# Stepwise substitution of a minibinder against a DUF6511 domain-containing protein

The target was a DUF6511 domain-containing protein from Gammaproteobacteria.

Target sequence: MNSVSPAHPCSRDISASRHVTDLEQKAAESVLAPLADYVMAVGMEKDLGSYSKDEIIGLVDTVLESYHCTLQELYKDEVPF

Starting minibinder: SDDDDVKKAMKKLTKIVLKLIKKIIKALDKGDIDKDDLSDEIKEIAKIFKKNPKAFKAVAKKKK

A model of the two together, with the target as the first chain:
Amino acid sequence: MNSVSPAHPCSRDISASRHVTDLEQKAAESVLAPLADYVMAVGMEKDLGSYSKDEIIGLVDTVLESYHCTLQELYKDEVPF
Amino acid sequence: SDDDDVKKAMKKLTKIVLKLIKKIIKALDKGDIDKDDLSDEIKEIAKIFKKNPKAFKAVAKKKK
Repeated sequence: MNSVSPAHPCSRDISASRHVTDLEQKAAESVLAPLADYVMAVGMEKDLGSYSKDEIIGLVDTVLESYHCTLQELYKDEVPF
Repeated sequence: SDDDDVKKAMKKLTKIVLKLIKKIIKALDKGDIDKDDLSDEIKEIAKIFKKNPKAFKAVAKKKK
């Protein structure tokens, strides 16, 4: 009886994933506005040492929420106008 | 012109933000977020906004 294969269908991110990379770039573009808002609220040139743990967590949450939502929208639509 | 500089800055920001996102996802997979791991991308983002304040404003306005 064959066990579960450990083979990784690890696709190459470089060329074979070009469509996914394009969607990821579009999602990343959508993050720029919420990210800019967050940076403006904290301080435009604030040094990393000046970011508190709460500010880092808020940055992460802002970025991930926007990215994930946009990526899901793009995957659902399948027509990326 | 200033519009061309803004577009270049926005493209660079997009690439850095994508790197930041991937590092965040990787850090969450580890169960912890390390400020040092993210610092390069945050510094680059701040640097671009400092060099191109109009790009910063353009990005903020796009959120409508």

Every structure and every effect on binding described here was computed, and none was measured.

## 1. Mutant A46M

The first mutant carried one substitution in helix 2 of the binder, A46M. Predicted affinity rose relative to the starting design, which served as the first reference. A46 had made only marginal contact with target M44, whereas M46 lay against target V39. Elsewhere, binder L28 gained contact with target L64, and the side chains of K35 and K50 gained hydrogen bonds to the target backbone at G49 and M44, respectively. The likely reason is size: methionine offers far more apolar surface than alanine. A46M was carried forward into the new reference.

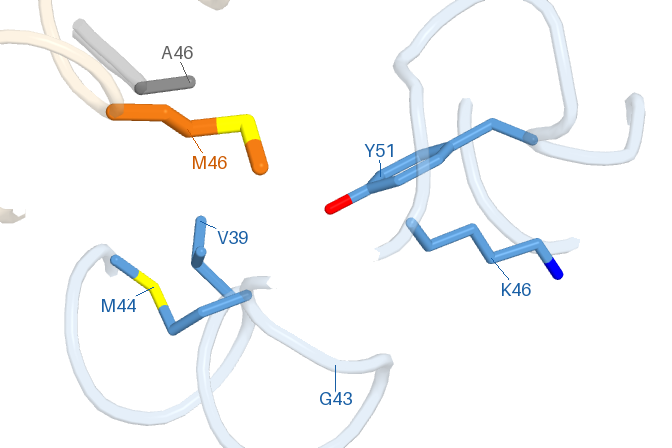
Close-up of A46M, with the old side chain in gray, the new one in orange and target residues V39, G43, M44, K46 and Y51 in blue. The close-ups each come from a single predicted structure, whose polar contacts are dashed; the description keeps to bonds found in a majority of the models.

## 2. Mutant V17M, I21Y

Two substitutions in helix 1 were combined, V17M and I21Y. Predicted affinity fell, and the reference was kept. V17 had touched target A28, V31 and L32; M17 held all three and added L35 and V63. I21 had lain against target A28, V63 and Y67, but Y21 gave up A28 and V63 for L64 and H68, with a hydrogen bond to H68. The salt bridge between binder K22 and target E24 also disappeared. Tyrosine was probably too bulky for the space that isoleucine had filled, although the pairing leaves the share of each substitution open.

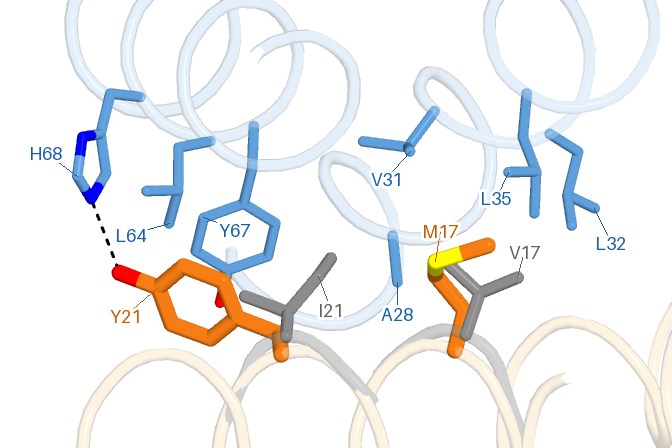
Close-up of V17M and I21Y with target residues A28, V31, L32, L35, L64, Y67 and H68.

## 3. Mutant I21F, K35N

This mutant joined I21F in helix 1 to K35N in helix 2. Predicted affinity fell sharply, and the reference stood. In the reference, I21 met target A28, V63 and Y67, while the K35 side chain hydrogen-bonded to the target backbone at G49 and Y51 and lay along I56. For the mutant, the predicted complex was too uncertain for any new contacts to be read. The loss therefore cannot be explained from contacts or assigned to either substitution.

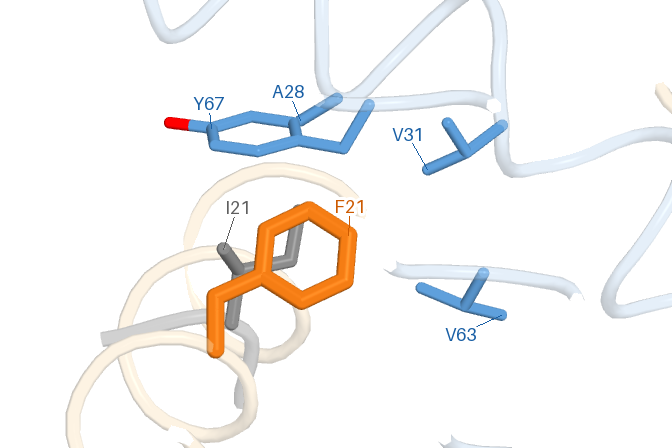
Close-up of I21F with target residues A28, V31, V63 and Y67.

## 4. Mutant L20Q, L38F

L20Q in helix 1 was paired with L38F in helix 2. The result was a large fall in predicted affinity, so the reference did not change. Neither leucine had done much at the interface: L20 grazed target L59 and L38 grazed target V60. Again the model gave no dependable placement of the mutant against the target. Because so little contact was at stake, the damage may have arisen within the binder itself, where a polar glutamine or a bulkier phenylalanine could disturb apolar packing.

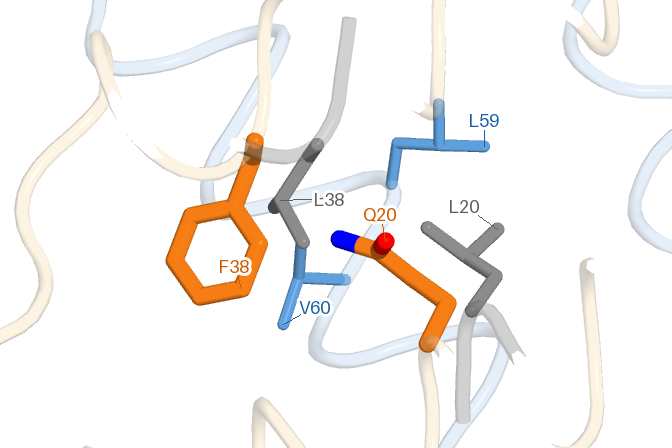
Close-up of L38F and L20Q with target residues L59 and V60.

## 5. Mutant I33L, F49Y

The substitutions were I33L, in the loop between helices 1 and 2, and F49Y, in helix 2. Predicted affinity fell, leaving the reference in place. I33 had rested on target V60, and L33 kept only a trace of that contact. F49 had covered target A36, whereas Y49 met M44 instead. Binder I45 lost target L35, and K50 lost both its contact with M44 and its hydrogen bond to the backbone there. The hydroxyl of tyrosine may have suited this largely apolar patch poorly, but the two changes were not separated.

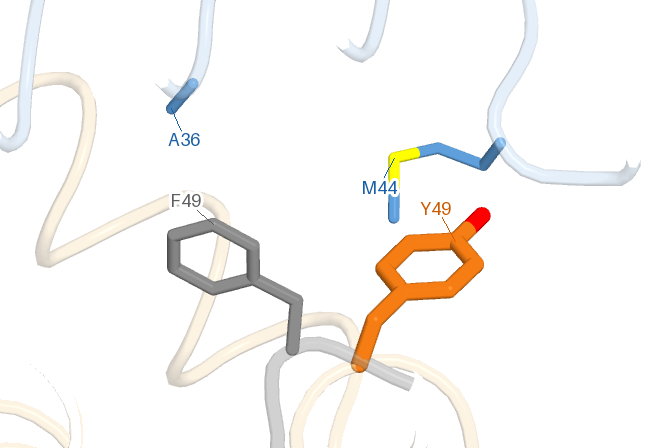
Close-up of F49Y with target residues A36 and M44.

## 6. Mutant M46L

Position 46 in helix 2 was revisited with a single substitution, M46L. Predicted affinity was essentially unchanged, and the reference was retained. Both M46 and L46 lay against target V39. The two side chains are similar in size and both apolar, which probably explains why they were interchangeable here.

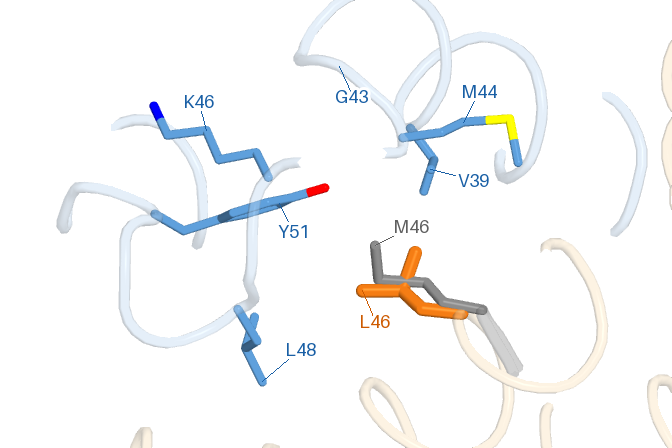
Close-up of M46L with target residues V39, G43, M44, K46, L48 and Y51.

## 7. Mutant I21V, I33H

I21V in helix 1 was combined with I33H in the loop after it. Predicted affinity fell, and neither substitution was adopted. V21 kept target Y67 but lost A28 and V63, and H33 no longer held the contact with V60 that I33 had made. Binder M10 gained target L32, yet L28 lost L64 and the K35 side chain lost its hydrogen bonds to the backbone of G49 and Y51. Valine is shorter than isoleucine and presumably filled the site at 21 less completely; how much H33 added is unknown.

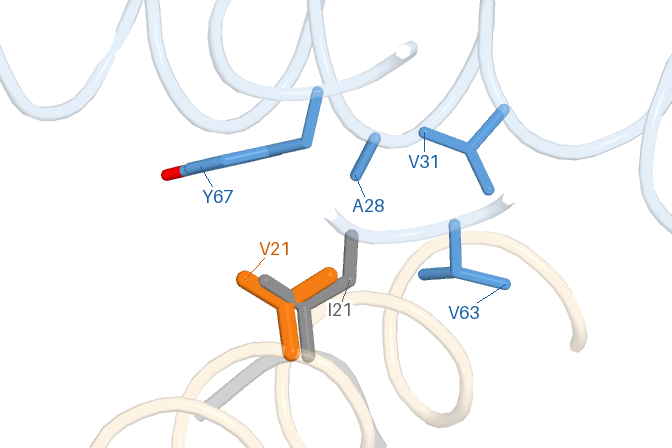
Close-up of I21V with target residues A28, V31, V63 and Y67.

## 8. Mutant M10Q

M10Q was a single substitution near the start of helix 1. It left predicted affinity about where it was, and the reference was kept. M10 had only brushed target L32, and Q10 did the same. With so little contact at this position, the swap of an apolar side chain for a polar one probably had little to act on.

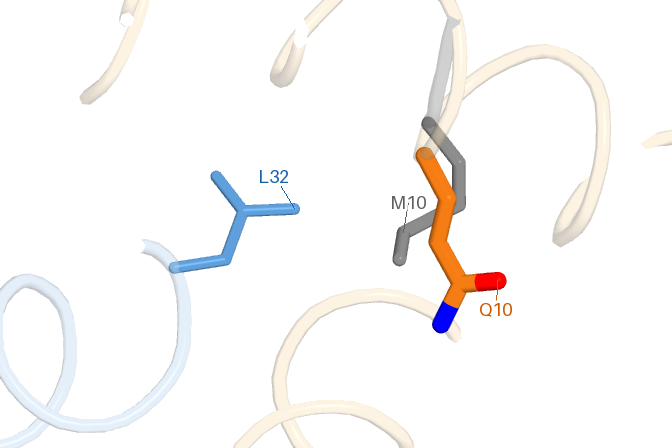
Close-up of M10Q with target residue L32.

## 9. Mutant I42F, A60R

This mutant paired I42F in helix 2 with A60R in helix 3. Predicted affinity rose, and both substitutions entered the new reference. I42 had touched target L48 and L59; F42 kept both and added V39 and Y51. A60 had only skimmed target M40, while R60 lay against A36 and formed a salt bridge with D37. Binder I21, I25 and F49 gained target V31, L64 and V39, respectively, while V17 lost A28 and I24 lost V63. The larger aromatic ring and the new charge pair are both plausible contributors, but this mutant could not divide the credit.

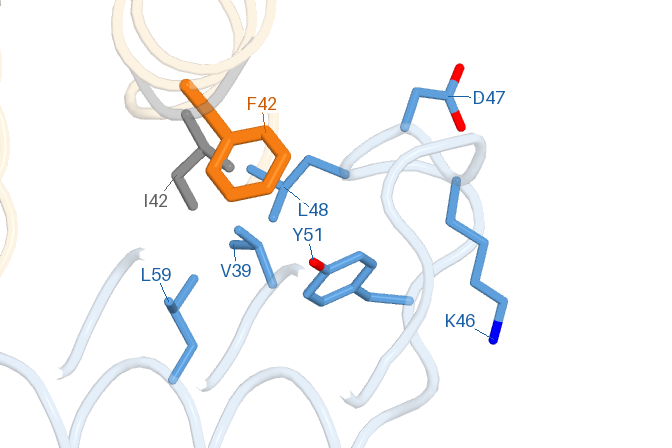
Close-up of I42F with target residues V39, K46, D47, L48, Y51 and L59.

## 10. Mutant L38M, R60L

L38M in helix 2 was tested together with R60L in helix 3. Predicted affinity barely moved, so the reference remained. M38 made firmer contact with target L48 than L38 had. At position 60, leucine gave up the salt bridge with target D37 but still touched D37 and A36, and it added M40. Apolar contact may have compensated for the lost charge pair, although a small gain at M38 could have masked a small loss at L60.

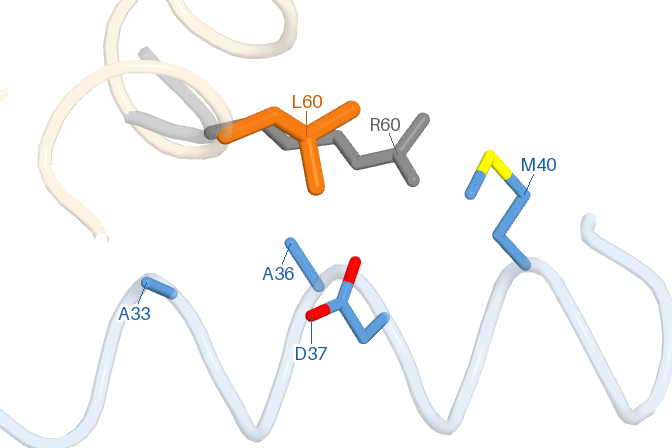
Close-up of R60L with target residues A33, A36, D37 and M40.

## 11. Mutant I24Q, F56I

The substitutions were I24Q in helix 1 and F56I in helix 3. Predicted affinity fell, and the reference was unchanged. Q24 still reached target V60 and L64, as I24 had. F56 had lain firmly against target A36, M40 and M44, but I56 met the same three only weakly. Binder I21 also lost V31, and I25 lost L64. One plausible cause is that isoleucine, smaller than phenylalanine, covered less of the target; a polar glutamine facing V60 and L64 may have contributed too.

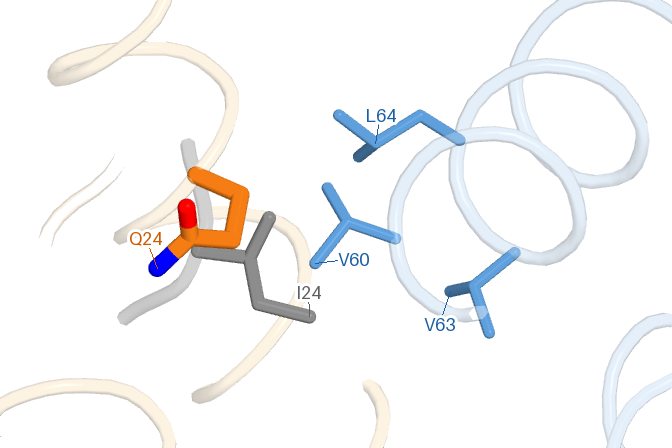
Close-up of I24Q with target residues V60, V63 and L64.

## 12. Mutant K50R

K50R, in helix 2, was made alone. There was no clear change in predicted affinity, and the reference was kept. The K50 side chain had hydrogen-bonded to the target backbone at M44 and also lain against that residue. R50 preserved the hydrogen bond but not the broader contact. Lysine and arginine are both long and positively charged, which probably made them near equivalents here.

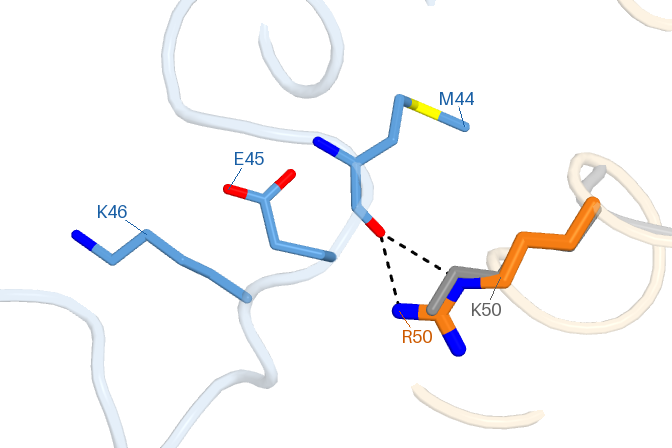
Close-up of K50R with target residues M44, E45 and K46.

## 13. Mutant M10I, K62M

M10I in helix 1 was combined with K62M in the C-terminal loop. Predicted affinity rose, and the pair was carried into the new reference. I10 made slight contact with target E29 as well as L32, where M10 had touched only L32. K62 had no lasting partner on the target, whereas M62 lay against E29. These changes are modest and do not fully account for the gain, nor can it be assigned to one substitution.

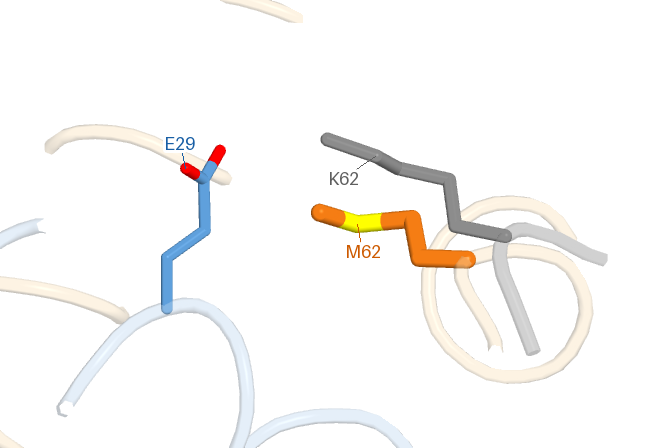
Close-up of K62M with target residue E29.

## 14. Mutant K35I, K61A

K35I in helix 2 was joined by K61A in helix 3. Predicted affinity stayed about level, and the reference was not replaced. K35 had hydrogen-bonded through its side chain to the target backbone at G49 and Y51 and had lain along I56. I35 lost those hydrogen bonds, kept I56 and added L48. Position 61 had no steady target contact with either residue. The added apolar contact at 35 may have offset the missing hydrogen bonds.

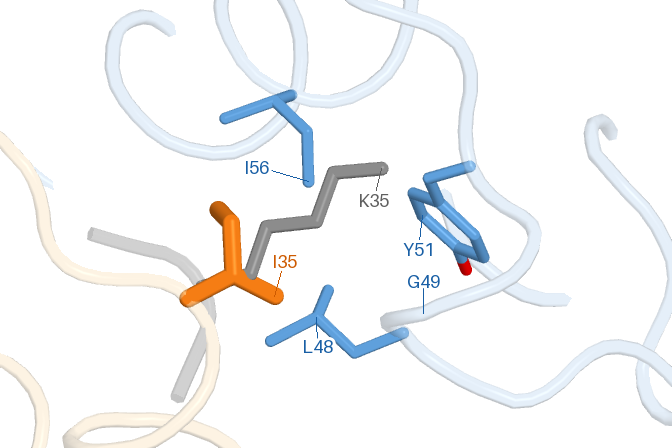
Close-up of K35I with target residues L48, G49, Y51 and I56.

## 15. Mutant S39A, F56L

S39A in helix 2 and F56L in helix 3 were introduced together. Predicted affinity held roughly steady, and the reference was retained. Both S39 and A39 only grazed target L48. F56 had covered target A36, M40 and M44, while L56 kept just M40. The contacts alone would suggest a loss at 56, so they do not explain the result.

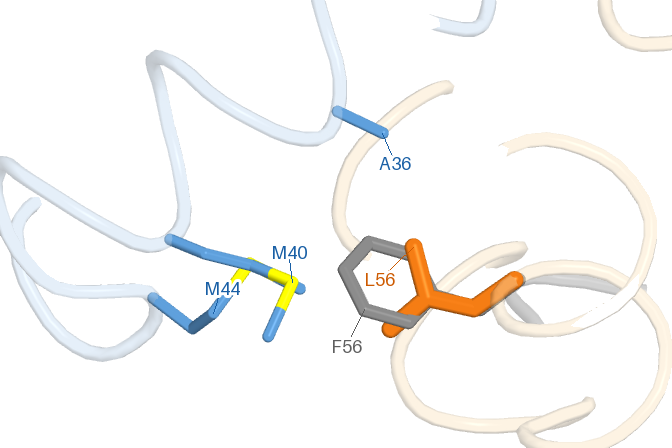
Close-up of F56L with target residues A36, M40 and M44.

## 16. Mutant F42I, F49E

Both substitutions in this mutant, F42I and F49E, lay in helix 2. Predicted affinity fell by a large margin, and the reference stood. I42 kept target L48 and L59 but lost V39 and Y51. E49 kept M44 but lost A36 and V39. Binder T14, L18 and I45 lost Q25, Y67 and L35, while L28 gained L64 and M46 gained Y51. Isoleucine had occupied position 42 in earlier references, so the acidic side chain placed among apolar target residues is the likelier main cause, though it was not tested alone.

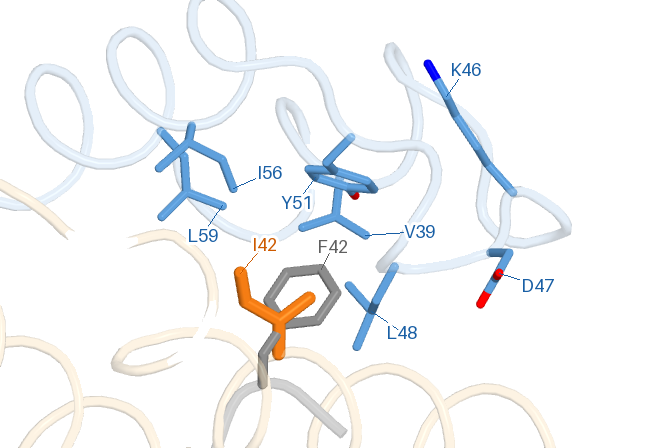
Close-up of F42I with target residues V39, K46, D47, L48, Y51, I56 and L59.

## 17. Mutant K35I

Here K35I was the only substitution. Predicted affinity was again about the same, and lysine stayed in the reference. As before, I35 exchanged the side-chain hydrogen bonds to the backbone of target G49 and Y51 for contact with L48, while keeping I56. This supports the inference that polar and apolar contacts can balance at this position.

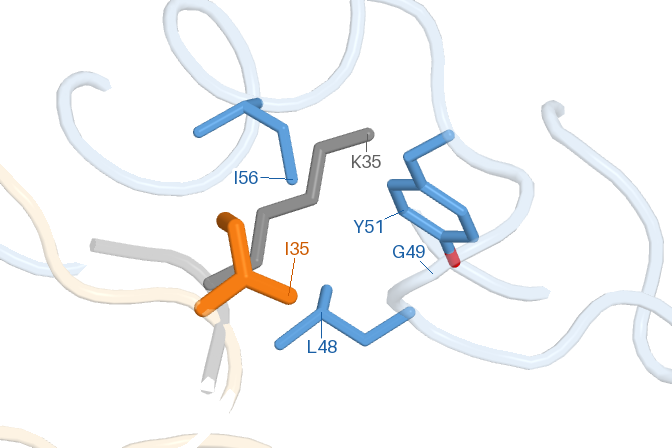
Close-up of K35I with target residues L48, G49, Y51 and I56.

## 18. Mutant I25L, V59A

I25L in helix 1 was paired with V59A in helix 3. Predicted affinity showed no clear shift, and the reference was kept. I25 had touched target L64, Y67 and H68 lightly; L25 made firmer contact with L64 alone. Both V59 and A59 met target L32, and binder I10 strengthened its contact with the same residue. The target contacts largely survived, which probably explains the small effect.

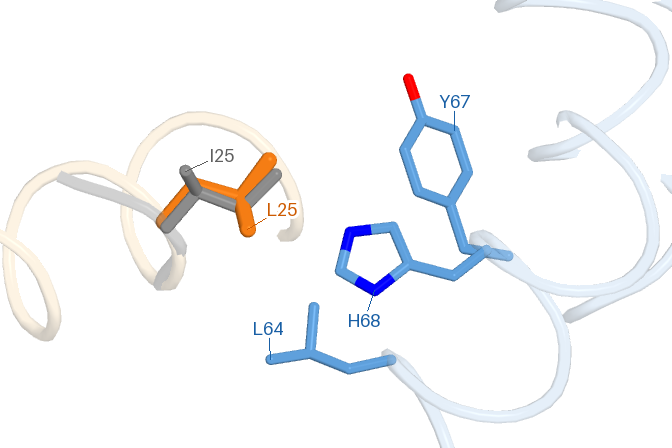
Close-up of I25L with target residues L64, Y67 and H68.

## The final design

The last reference was the best design overall. It carried A46M, I42F, A60R, M10I and K62M, and its predicted affinity was far above that of the starting design.

Final minibinder: SDDDDVKKAIKKLTKIVLKLIKKIIKALDKGDIDKDDLSDEFKEIMKIFKKNPKAFKAVRKMKK

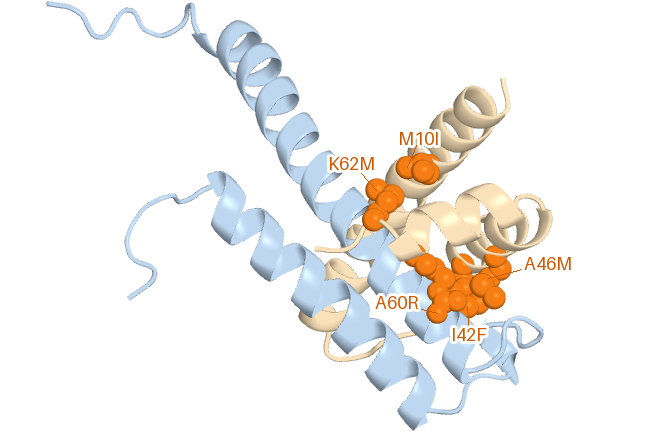
The whole final complex, with the target in pale blue, the binder in pale orange and the side chains that differ from the start shown as orange spheres.

## What this target wants from a binder

The predictions favor a broad apolar face on the binder, with charged side chains at its edge. In helix 2, position 46 wants a sizeable apolar side chain against target V39: methionine improved on alanine, and leucine matched it. Phenylalanine is favored at 42, where it reaches V39, L48, Y51 and L59, although it was gained together with A60R. Phenylalanine is also the safest choice at 49; tyrosine and glutamate both appeared in weaker mutants, never alone.

In helix 1, isoleucine at 21 is the best supported choice against target A28, V31, V63 and Y67. Valine, tyrosine and phenylalanine all coincided with losses, each alongside another substitution. Isoleucine at 33, near V60, deserves similar caution.

Other positions are more forgiving. Position 35 accepts lysine or isoleucine, and position 50 accepts lysine or arginine. At 60, arginine can pair with target D37, but leucine served about as well when combined with L38M. Position 56 is less settled, since leucine was tolerated and isoleucine was not, each in a different pair. The predictions advise against putting acidic groups near target A36 and V39, and against disturbing leucines 20 and 38 together, even though they barely meet the target.